Nanobody swaps on the EutR DNA-binding domain, residue by residue

The surface in question is a mostly greasy patch made by several helices, with a few arginines and an asparagine along one side. It belongs to the HTH araC/xylS-type domain of EutR, a transcriptional activator from Salmonella typhimurium that switches on ethanolamine-use genes. The binder is a nanobody, and both chains are numbered straight through from the first residue shown, not by an antibody scheme. Every structure and every binding outcome here comes from computation, and none of it has been measured at the bench.

Target domain: SRAREYVLENMSEPLTVLDLCNQLHVSRRTLQNAFHAILGIGPNAWLKRIRLNAVRRELISPWSQSATVKDAAMQWGFWHLGQFATDYQQLFAEKPSLTLHQ

Starting nanobody: EVQLQASGGGFVQPGGSLRLSCAASGYLFSLLSMGWFRQAPGKEREFVSAIGTGLDPATYYADSVKGRFTISRDNSKNTVYLQMNSLRAEDTATYYCAPPLFASPDLTASQVHYWGQGTQVTVSS

Backbone model:
């Protein structure tokens, strides 16, 4: 919960694997091994997917402060919107614009 | 290194209750979304419930269990729970806990990399 709370509290700042290592008091190698064993992906890939899911939650929310897909994506650190849309669709099997209008 | 052990299954009559526990080892538990899945004989594993992280974590339930099952977690014990009330024969299955990438209402078993050991729940007269 502390690491999730850290991510949520630092939405405007990039999170890194180093930040996680420092918070959890483990080496980068130890963290990478644990993530691959449990989740099948590394911590960098995990952080990206957490951010993609955060965008999705915002797009679904009827009380979201963001008015557009672009605003939501940029709020969570996705500045290359074409790549964001590709990554989002790969993860969720739908375009972000469809998520917004459902 | 990381192990997930589900327990608390058993035999119960329809309308009864059971509480499942899933104990995790390792230091990543507080970062992990957790989920319960179940598999009846001859069927694929199906999503039951998921819980996110944080102080007020999001929870999700399959339609077939909403209102009857409650998921919770205790990070100080590295444990996730599933309280199952008003049990029915169709709830008979092996129940597994697992860490999906994130909690969501549309999880499937294909989104799980690592599976813990399951616990059998049998609901019969």
């Amino acid at each position: 919960s502390r690491a999730r709370e850290y991510v949520l509290e630092n939405m405007s700042e990039p999170l890194t694997v180093l930040d996680l290592c420092n918070q959890l008091h483990v080496s980068r190698r130890t963290l990478q091994n644990a993530f691959h064993a449990i989740l099948g992906i590394g911590p960098n890939a995990w952080l990206k997917r957490i951010r993609l899911n955060a965008v999705r939650r915002e797009l679904i929310s009827p009380w979201s402060q963001s008015a557009t897909v672009k605003d939501a994506a940029m709020q969570w650190g996705f500045w290359h919107l074409g790549q964001f849309a590709t990554d989002y669709q790969q993860l969720f099997a739908e375009k972000p614009s469809l998520t917004l209008h459902q | 290194e990381v192990q997930l052990q589900a327990s608390g299954g058993g035999f119960v009559q329809p309308g009864g209750s059971l509480r499942l526990s899933c104990a995790a080892s390792g230091y990543l538990f507080s970062l992990l979304s957790m989920g319960w899945f179940r598999q009846a004989p001859g069927k694929e594993r199906e999503f039951v419930s998921a819980i996110g992280t944080g102080l007020d974590p999001a929870t999700y339930y399959a339609d077939s269990v909403k209102g009857r099952f409650t998921i919770s977690r205790d990070n100080s014990k590295n444990t996730v729970y599933l309280q199952m009330n008003s049990l029915r024969a169709e709830d008979t299955a092996t129940y597994y806990c697992a860490p999906p990438l994130f909690a969501s209402p549309d999880l499937t078993a294909s989104q799980v990399h690592y599976w813990g050991q399951g616990t059998q729940v049998t609901v019969s007269s």

In the starting model, CDR1 residues Tyr27, Leu28 and Leu32 lie along the target helix holding Thr30, Ala34, Phe35, Ile38 and Leu39. From CDR3, Leu101 packs against target Leu39, Ile41 and Arg49, while Phe102 sits against Asn53, Leu91 and Phe92. His113 hydrogen-bonds to the backbone of target His36. Each candidate below is the parent sequence plus the swaps named, and the parent sequence changes only when a candidate beats it.

1. The first candidate carries Leu28Phe in CDR1 and His113Arg in CDR3. In the parent sequence, Leu28 packs on target Ala34 and Phe35. His113 makes its hydrogen bond to the His36 backbone and packs on Ile38, Leu39 and Gly40. Predicted affinity is far lower, and the model finds no pose it trusts, so there are no new contacts to read. A likely contributor is the charge of Arg113 beside greasy residues, though the two swaps can't be separated. The parent sequence stays.

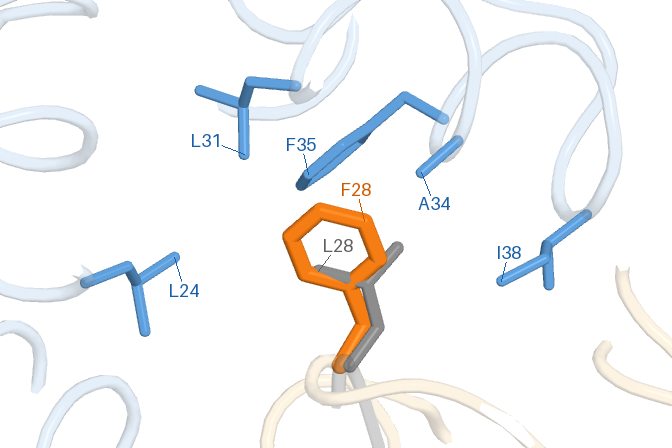
Close-up of Leu28Phe, with the old side chain in gray, the new one in orange and target Leu24, Leu31, Ala34, Phe35 and Ile38 in blue. Dashes in these pictures mark polar contacts in a single prediction; the text counts only contacts that most of the models share.

2. Next come four swaps: Gly54Gln in CDR2, and Leu101Tyr, Phe102Ile and His113Leu in CDR3. Gly54 only grazes target Glu5. Leu101 packs on Leu39, Ile41 and Arg49, Phe102 on Asn53, Leu91 and Phe92, and His113 holds the contacts described above. This candidate also falls far below the parent sequence in predicted affinity, again without a reliable pose. Leu113 has no polar group to replace histidine's hydrogen bond, which may be part of the loss, but four swaps at once leave the blame shared. Nothing is carried forward.

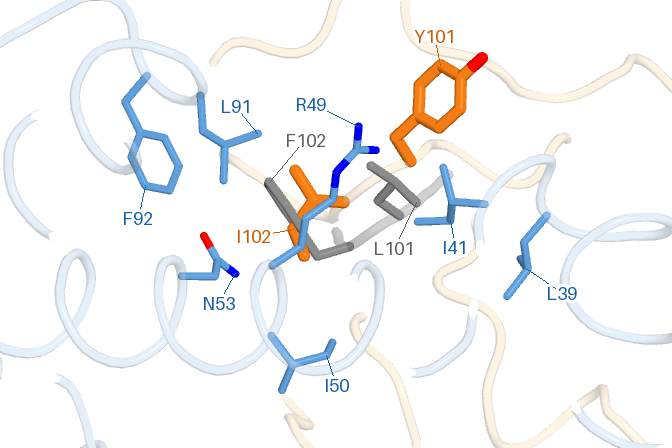
Close-up of Phe102Ile and Leu101Tyr, with target Leu39, Ile41, Arg49, Ile50, Asn53, Leu91 and Phe92.

3. Here Leu32Glu in CDR1 is paired with Leu55Phe in CDR2. Leu32 packs on target Ile38 and Leu39, whereas Leu55 makes only a glancing contact with Glu5. Predicted affinity is far lower, and the model can't place the binder with confidence. Glu32 would bring a negative charge to a spot lined by Ile38 and Leu39, so it is the more natural suspect, although Leu55Phe is not cleared. The parent sequence is unchanged.

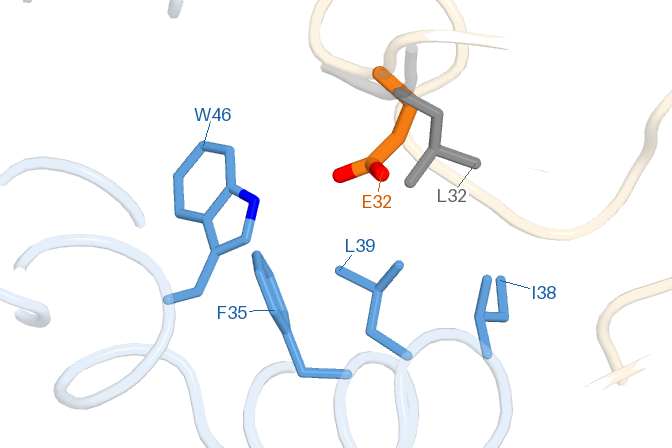
Close-up of Leu32Glu, the variant laid onto the earlier design's pose, with target Phe35, Ile38, Leu39 and Trp46.

4. This candidate combines Tyr27Phe and Leu32Trp in CDR1, Leu55Ile in CDR2 and Asp106Leu in CDR3. Tyr27 packs on target Val26 and Thr30 and hydrogen-bonds to the Thr30 backbone. Leu32 sits on Ile38 and Leu39, Leu55 grazes Glu5, and Asp106 grazes Arg56. The prediction is again far lower affinity, with no dependable pose. Phe27 lacks the hydroxyl that tyrosine uses for its hydrogen bond, and Trp32 is much bulkier than leucine; either could hurt, and the model doesn't say which. The parent sequence stands.

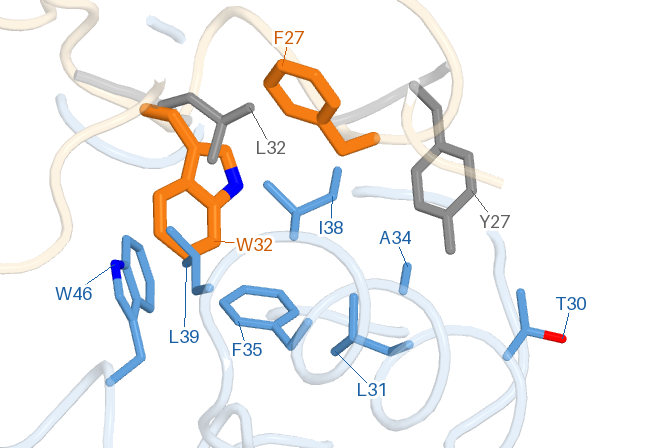
Close-up of Leu32Trp and Tyr27Phe, the variant laid onto the earlier design's pose, with target Thr30, Leu31, Ala34, Phe35, Ile38, Leu39 and Trp46.

5. A single swap, Phe102Met, tests the CDR3 residue that packs on target Asn53, Leu91 and Phe92. Predicted affinity is about the same, so the parent sequence is kept. Met102 still packs on Asn53 but no longer on Leu91 or Phe92, and Tyr27 loses its hydrogen bond to the Thr30 backbone. Methionine is also large and greasy, which may be why the swap costs so little overall.

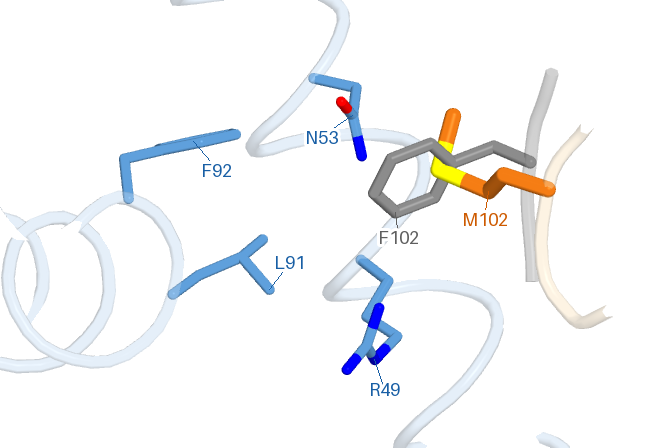
Close-up of Phe102Met, with target Arg49, Asn53, Leu91 and Phe92.

6. Four swaps follow: Leu28Val in CDR1, Leu55Trp in CDR2, and Phe102Leu and Tyr114Lys in CDR3. Leu28 packs on target Ala34 and Phe35, Leu55 grazes Glu5, Phe102 covers Asn53, Leu91 and Phe92, and Tyr114 packs on Ile38. Predicted affinity is lower, and the parent sequence remains. The whole pose shifts. Trp55 gains packing on Met11 and Leu15, Leu102 packs on Arg49 and Asn53, and Leu31 reaches Phe35, but Val28 and Lys114 make only light contact. Valine's smaller side chain and lysine's charge both suit a greasy surface less well, a plausible but unproven reason.

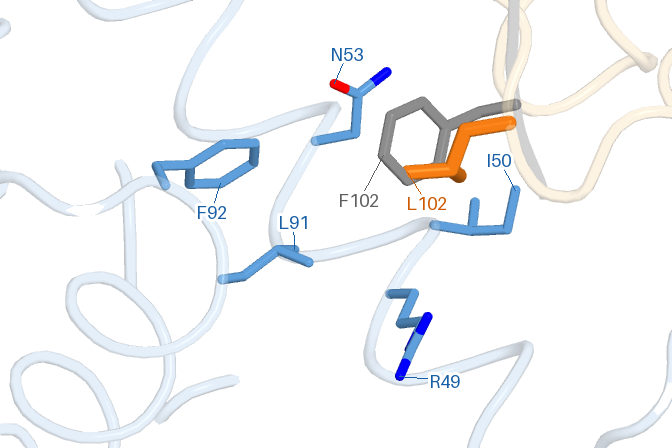
Close-up of Phe102Leu, with target Arg49, Ile50, Asn53, Leu91 and Phe92.

7. This candidate pairs Gly54Phe in CDR2 with Leu101Tyr in CDR3. Gly54 just brushes target Glu5, and Leu101 packs on Leu39, Ile41 and Arg49. Predicted affinity is higher, so both swaps enter the parent sequence. Phe54 now packs on Arg4, Val7 and Leu8. Tyr101 keeps Ile41 and Arg49, gives up Leu39, hydrogen-bonds to Arg49, and makes a further hydrogen bond to Trp46 through its own backbone. Leu55 gains Val7 and Trp46, and Asp56 hydrogen-bonds to Asn53, while Tyr27 loses its bond to the Thr30 backbone. Tyrosine can pack and hydrogen-bond at once, which probably helps beside an arginine, though Phe54 may deserve part of the credit.

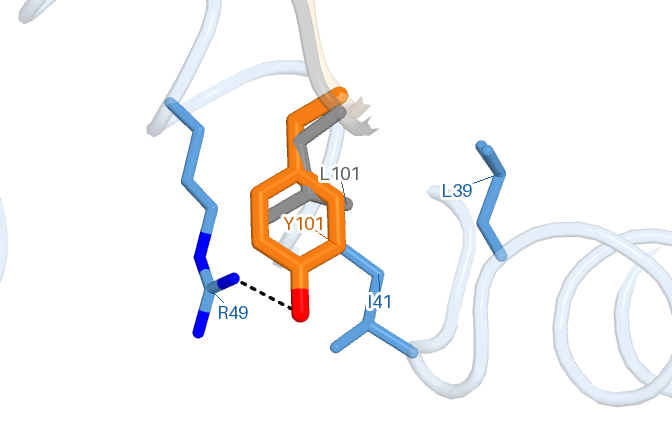
Close-up of Leu101Tyr, with target Leu39, Ile41 and Arg49.

8. On the new parent sequence, the swaps are Leu55Ile and Asp56Asn in CDR2 and Phe102Asp and Ala103Val in CDR3. Leu55 packs on target Val7 and Trp46. Asp56 hydrogen-bonds to Asn53 and forms a salt bridge with Arg57. Phe102 packs on Arg49, Asn53, Leu91 and Phe92, and Ala103 grazes Asn53. Predicted affinity drops far below the parent sequence, which is retained. Asn56 keeps only light contact, Asp102 trades all its packing for a hydrogen bond to Asn53, and Val103 touches nothing steadily. Ile55 does pack, on Val7, Met11 and Ile50. Both of Tyr101's hydrogen bonds vanish, as does Asp106's salt bridge with Arg56. Neutral Asn56 can't pair with Arg57 as aspartate does, and Asp102 is a poor match for Leu91 and Phe92, so the loss probably has several sources.

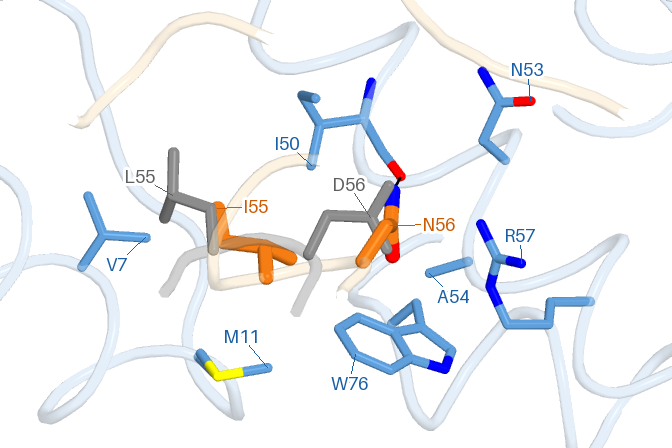
Close-up of Leu55Ile and Asp56Asn, with target Val7, Met11, Ile50, Asn53, Ala54, Arg57 and Trp76.

9. Pro100Val stands alone, at a CDR3 position that only skims target Leu39. Predicted affinity is higher, and Val100 joins the parent sequence. Its own contact is as slight as before. The changes are in its neighbors: Leu31 packs on Trp46, Tyr101 regains Leu39, and Ala103 hydrogen-bonds to Arg57 through its backbone, while Asp56 loses its bond to Asn53. Valine lacks proline's ring constraint, so the loop may settle differently, but the direct contacts don't explain the gain.

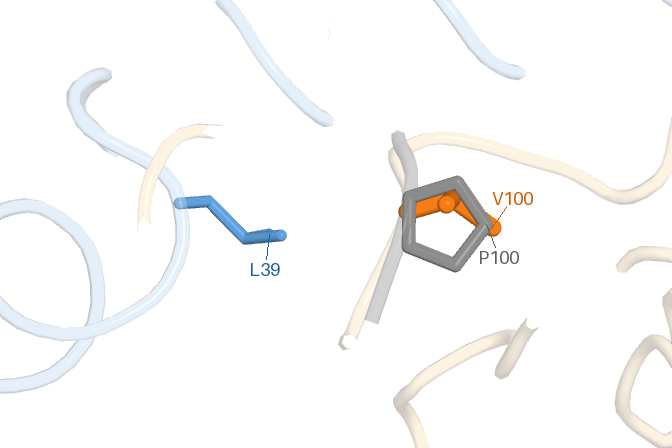
Close-up of Pro100Val, with target Leu39.

10. The swaps are Leu28Phe in CDR1, Pro57Asn and Ala58Val in CDR2, and His113Asn in CDR3. Leu28 packs on target Ala34 and Phe35, Pro57 and Ala58 both skim Arg57, and His113 bonds to the His36 backbone while packing on Ile38, Leu39 and Gly40. The model predicts far lower affinity, and the parent sequence holds. Phe28 spreads over Leu24, Val26, Leu31 and Ala34 but leaves Phe35. Asn113 bonds instead to the Ile38 backbone and stops packing on Ile38. Leu31 leaves Trp46 for Leu24, and Ala103's bond to Arg57 is gone. Phenylalanine's bulk may push neighbors aside, yet these contacts don't fully account for so large a drop.

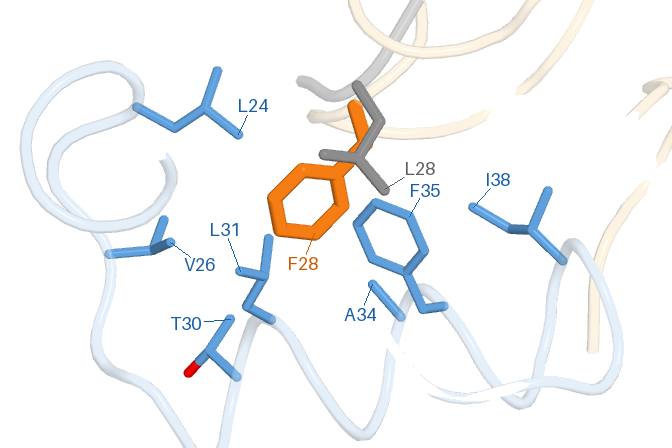
Close-up of Leu28Phe, with target Leu24, Val26, Thr30, Leu31, Ala34, Phe35 and Ile38.

11. Leu28Asn is tested by itself, replacing the CDR1 leucine that packs on target Ala34 and Phe35. Predicted affinity is far lower, so leucine stays in the parent sequence. The pose moves, and Asn28 has no steady contact with the target. Tyr27 loses its packing on Leu24 and Val26, and Asp56 its salt bridge with Arg57. With only one swap, the effect belongs to position 28: a polar amide is likely a poor substitute for a greasy side chain against Ala34 and Phe35.

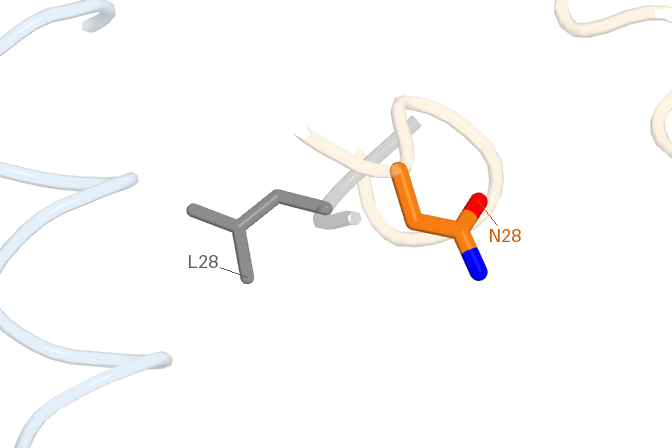
Close-up of Leu28Asn, the old binder laid onto the new pose, with no target residue close enough to be drawn.

12. Pro57Ser in CDR2 is combined with Pro99Asp in CDR3. Pro57 merely grazes target Arg57, while Pro99 packs on Ile38. The candidate is predicted to bind far more weakly, with no pose worth interpreting, and the parent sequence is kept. Asp99 would set a negative charge against Ile38, the likelier problem of the two, though the pairing leaves that open.

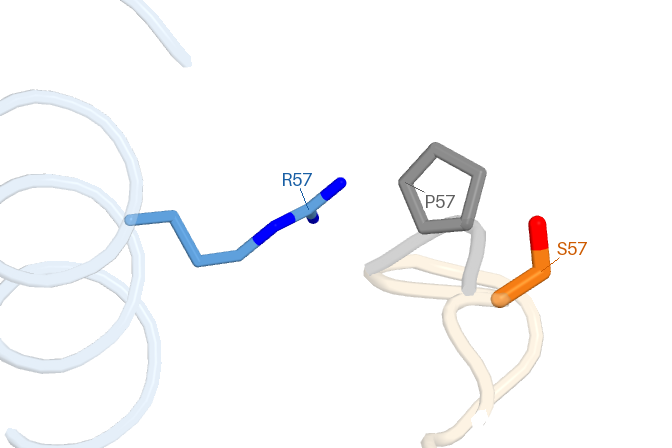
Close-up of Pro57Ser, with target Arg57.

13. Two CDR2 swaps come together, Phe54Thr and Leu55Met. In the current model Phe54 has no lasting contact with the target, and Leu55 packs on Leu15 and Trp46. Predicted affinity barely differs, and the parent sequence carries on as it is. Neither Thr54 nor Met55 holds a steady contact, and Leu31 comes off Trp46. These contacts may be worth little in this pose, since losing them costs almost nothing in the prediction.

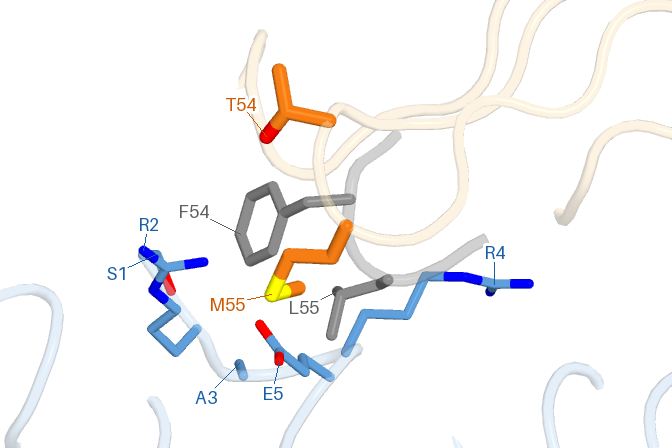
Close-up of Leu55Met and Phe54Thr, the old binder laid onto the new pose, with target Ser1, Arg2, Ala3, Arg4 and Glu5.

14. This candidate holds Leu32Phe in CDR1, Phe54Gly in CDR2, and Tyr101Leu and Ala103Gly in CDR3. Leu32 packs on target Ile38 and Leu39, and Phe54 has no steady partner. Tyr101 packs on Leu39, Ile41 and Arg49, with hydrogen bonds to Arg49 and, through its backbone, to Trp46. Ala103 hydrogen-bonds to Arg57 through its backbone. Predicted affinity is far lower, leaving the parent sequence in place. Phe32 adds Phe35 to its packing and Leu101 keeps all of its own, but Tyr101's and Ala103's hydrogen bonds disappear. The pose shifts too, costing Asp56's salt bridge with Arg57 and Phe102's packing on Phe92. Leucine has no hydroxyl with which to bond Arg49, one probable factor among several.

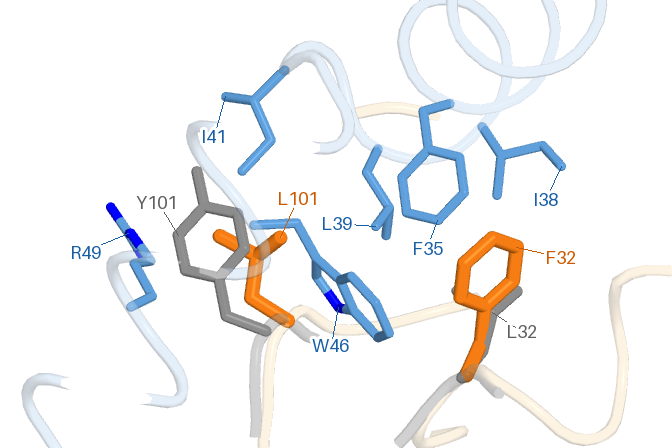
Close-up of Tyr101Leu and Leu32Phe, with target Phe35, Ile38, Leu39, Ile41, Trp46 and Arg49.

15. The four swaps here are Tyr27Gly and Leu28Val in CDR1, and Pro99Ile and Tyr114Val in CDR3. Tyr27 packs on target Leu24 and Val26, Leu28 on Ala34 and Phe35, and Pro99 and Tyr114 both on Ile38. Predicted affinity is far lower, no convincing pose emerges, and the parent sequence is retained. Three of the four swaps shrink a side chain, and Gly27 has none at all, so lost greasy cover is a reasonable guess.

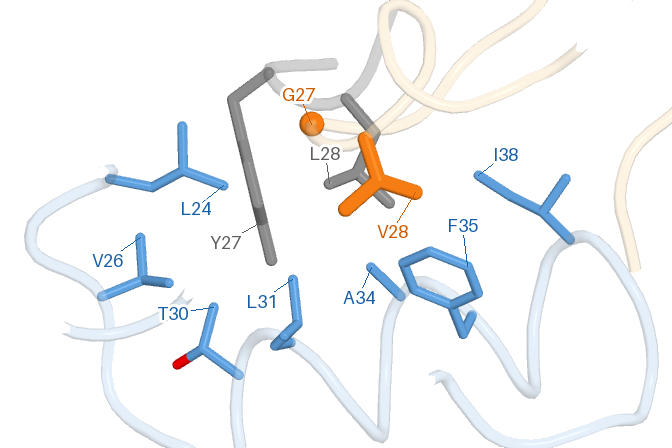
Close-up of Leu28Val and Tyr27Gly, with target Leu24, Val26, Thr30, Leu31, Ala34, Phe35 and Ile38.

16. Four swaps arrive together: Thr53Ser and Leu55Pro in CDR2, and Pro105Glu and Asp106Trp in CDR3. Thr53 and Pro105 have no steady contact, Leu55 packs on target Leu15 and Trp46, and Asp106 forms a salt bridge with Arg56. Predicted affinity is higher, and all four join the parent sequence. Glu105 forms a salt bridge with Arg57. Trp106 packs on Asn53, Arg56, Arg57, Ile60 and Phe92 and hydrogen-bonds to Asn53. Pro55 packs on Ile50, Phe54 on Trp46, and Leu32 trades Leu39 for Phe35 and Trp46. Asp56's salt bridge and Tyr101's bond to Arg49 are lost. A negative charge near Arg57 and a broad aromatic beside it plausibly drive the gain, but no candidate tests them separately.

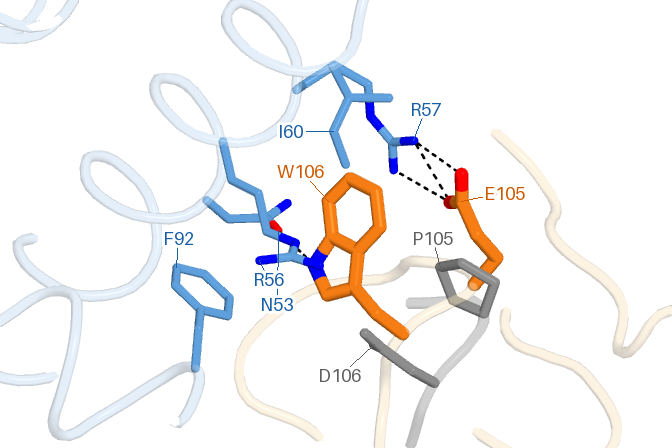
Close-up of Asp106Trp and Pro105Glu, with target Asn53, Arg56, Arg57, Ile60 and Phe92.

17. Leu28Ile in CDR1 joins Tyr101Leu in CDR3. Leu28 now packs on target Ala34, Phe35 and Ile38. Tyr101 packs on Leu39, Ile41, Arg49 and Leu91, and its backbone hydrogen-bonds to Trp46. Predicted affinity is lower, and the parent sequence is not replaced. Ile28 drops Ile38, and Leu101 drops both Leu91 and the Trp46 bond. Leu32 returns to Leu39 but leaves Phe35 and Trp46, and Pro55 leaves Ile50. Leucine's smaller, non-aromatic side chain probably covers this spot less well, though Ile28 may share the cost.

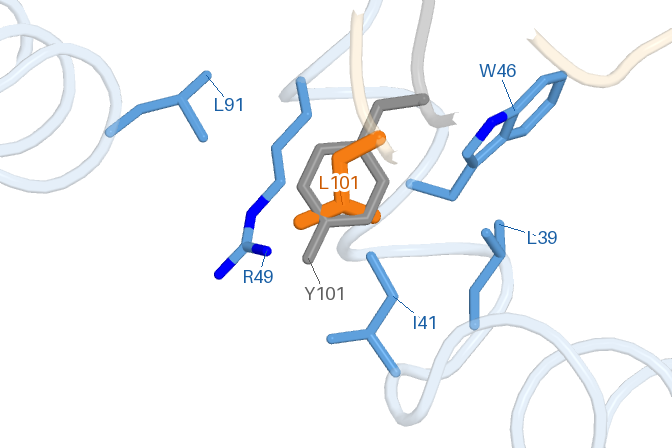
Close-up of Tyr101Leu, with target Leu39, Ile41, Trp46, Arg49 and Leu91.

The overall best is candidate 16, whose predicted affinity is far higher than that of the starting nanobody. It differs from the start by Thr53Ser, Gly54Phe, Leu55Pro, Pro100Val, Leu101Tyr, Pro105Glu and Asp106Trp.

Best design: EVQLQASGGGFVQPGGSLRLSCAASGYLFSLLSMGWFRQAPGKEREFVSAIGSFPDPATYYADSVKGRFTISRDNSKNTVYLQMNSLRAEDTATYYCAPVYFASEWLTASQVHYWGQGTQVTVSS

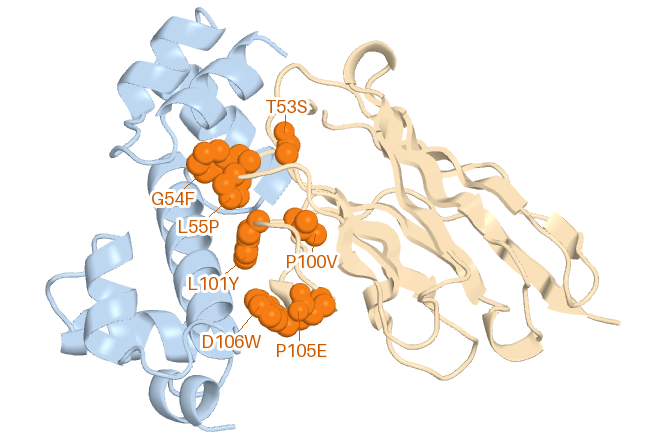
The whole final complex, target pale blue and binder pale orange, with the side chains that differ from the start as orange spheres.

What does this target want from a binder? The predictions favor a greasy CDR1 laid along the helix of Ala34, Phe35 and Ile38. Leucine at 28 has the clearest support, because asparagine alone costs a great deal there; phenylalanine, valine and isoleucine appear only in weaker candidates, always with other swaps. Leucine at 32 also looks best kept, since glutamate, tryptophan and phenylalanine all sit in losing combinations.

In CDR3, the predictions favor tyrosine at 101, packed around Ile41 and Arg49. It arrives with a gain, and both later returns to leucine come with losses, though never alone. Position 102 wants a large greasy side chain against Asn53, Leu91 and Phe92: methionine roughly matches phenylalanine, while aspartate appears in a much weaker candidate. Histidine at 113 is worth keeping for its bond to the His36 backbone, as no candidate that replaces it does well. Near Arg56 and Arg57, glutamate at 105 and tryptophan at 106 are favored as a pair, with their separate shares unknown. Valine at 100 helps by itself, for reasons the contacts don't show.

CDR2 is more forgiving. Phenylalanine at 54 and proline at 55 belong to the best design, yet altering 54 and 55 together once made almost no difference. The main things to avoid are charged or polar side chains facing the greasy helix, and wholesale changes to CDR1 and CDR3 residues that already pack well.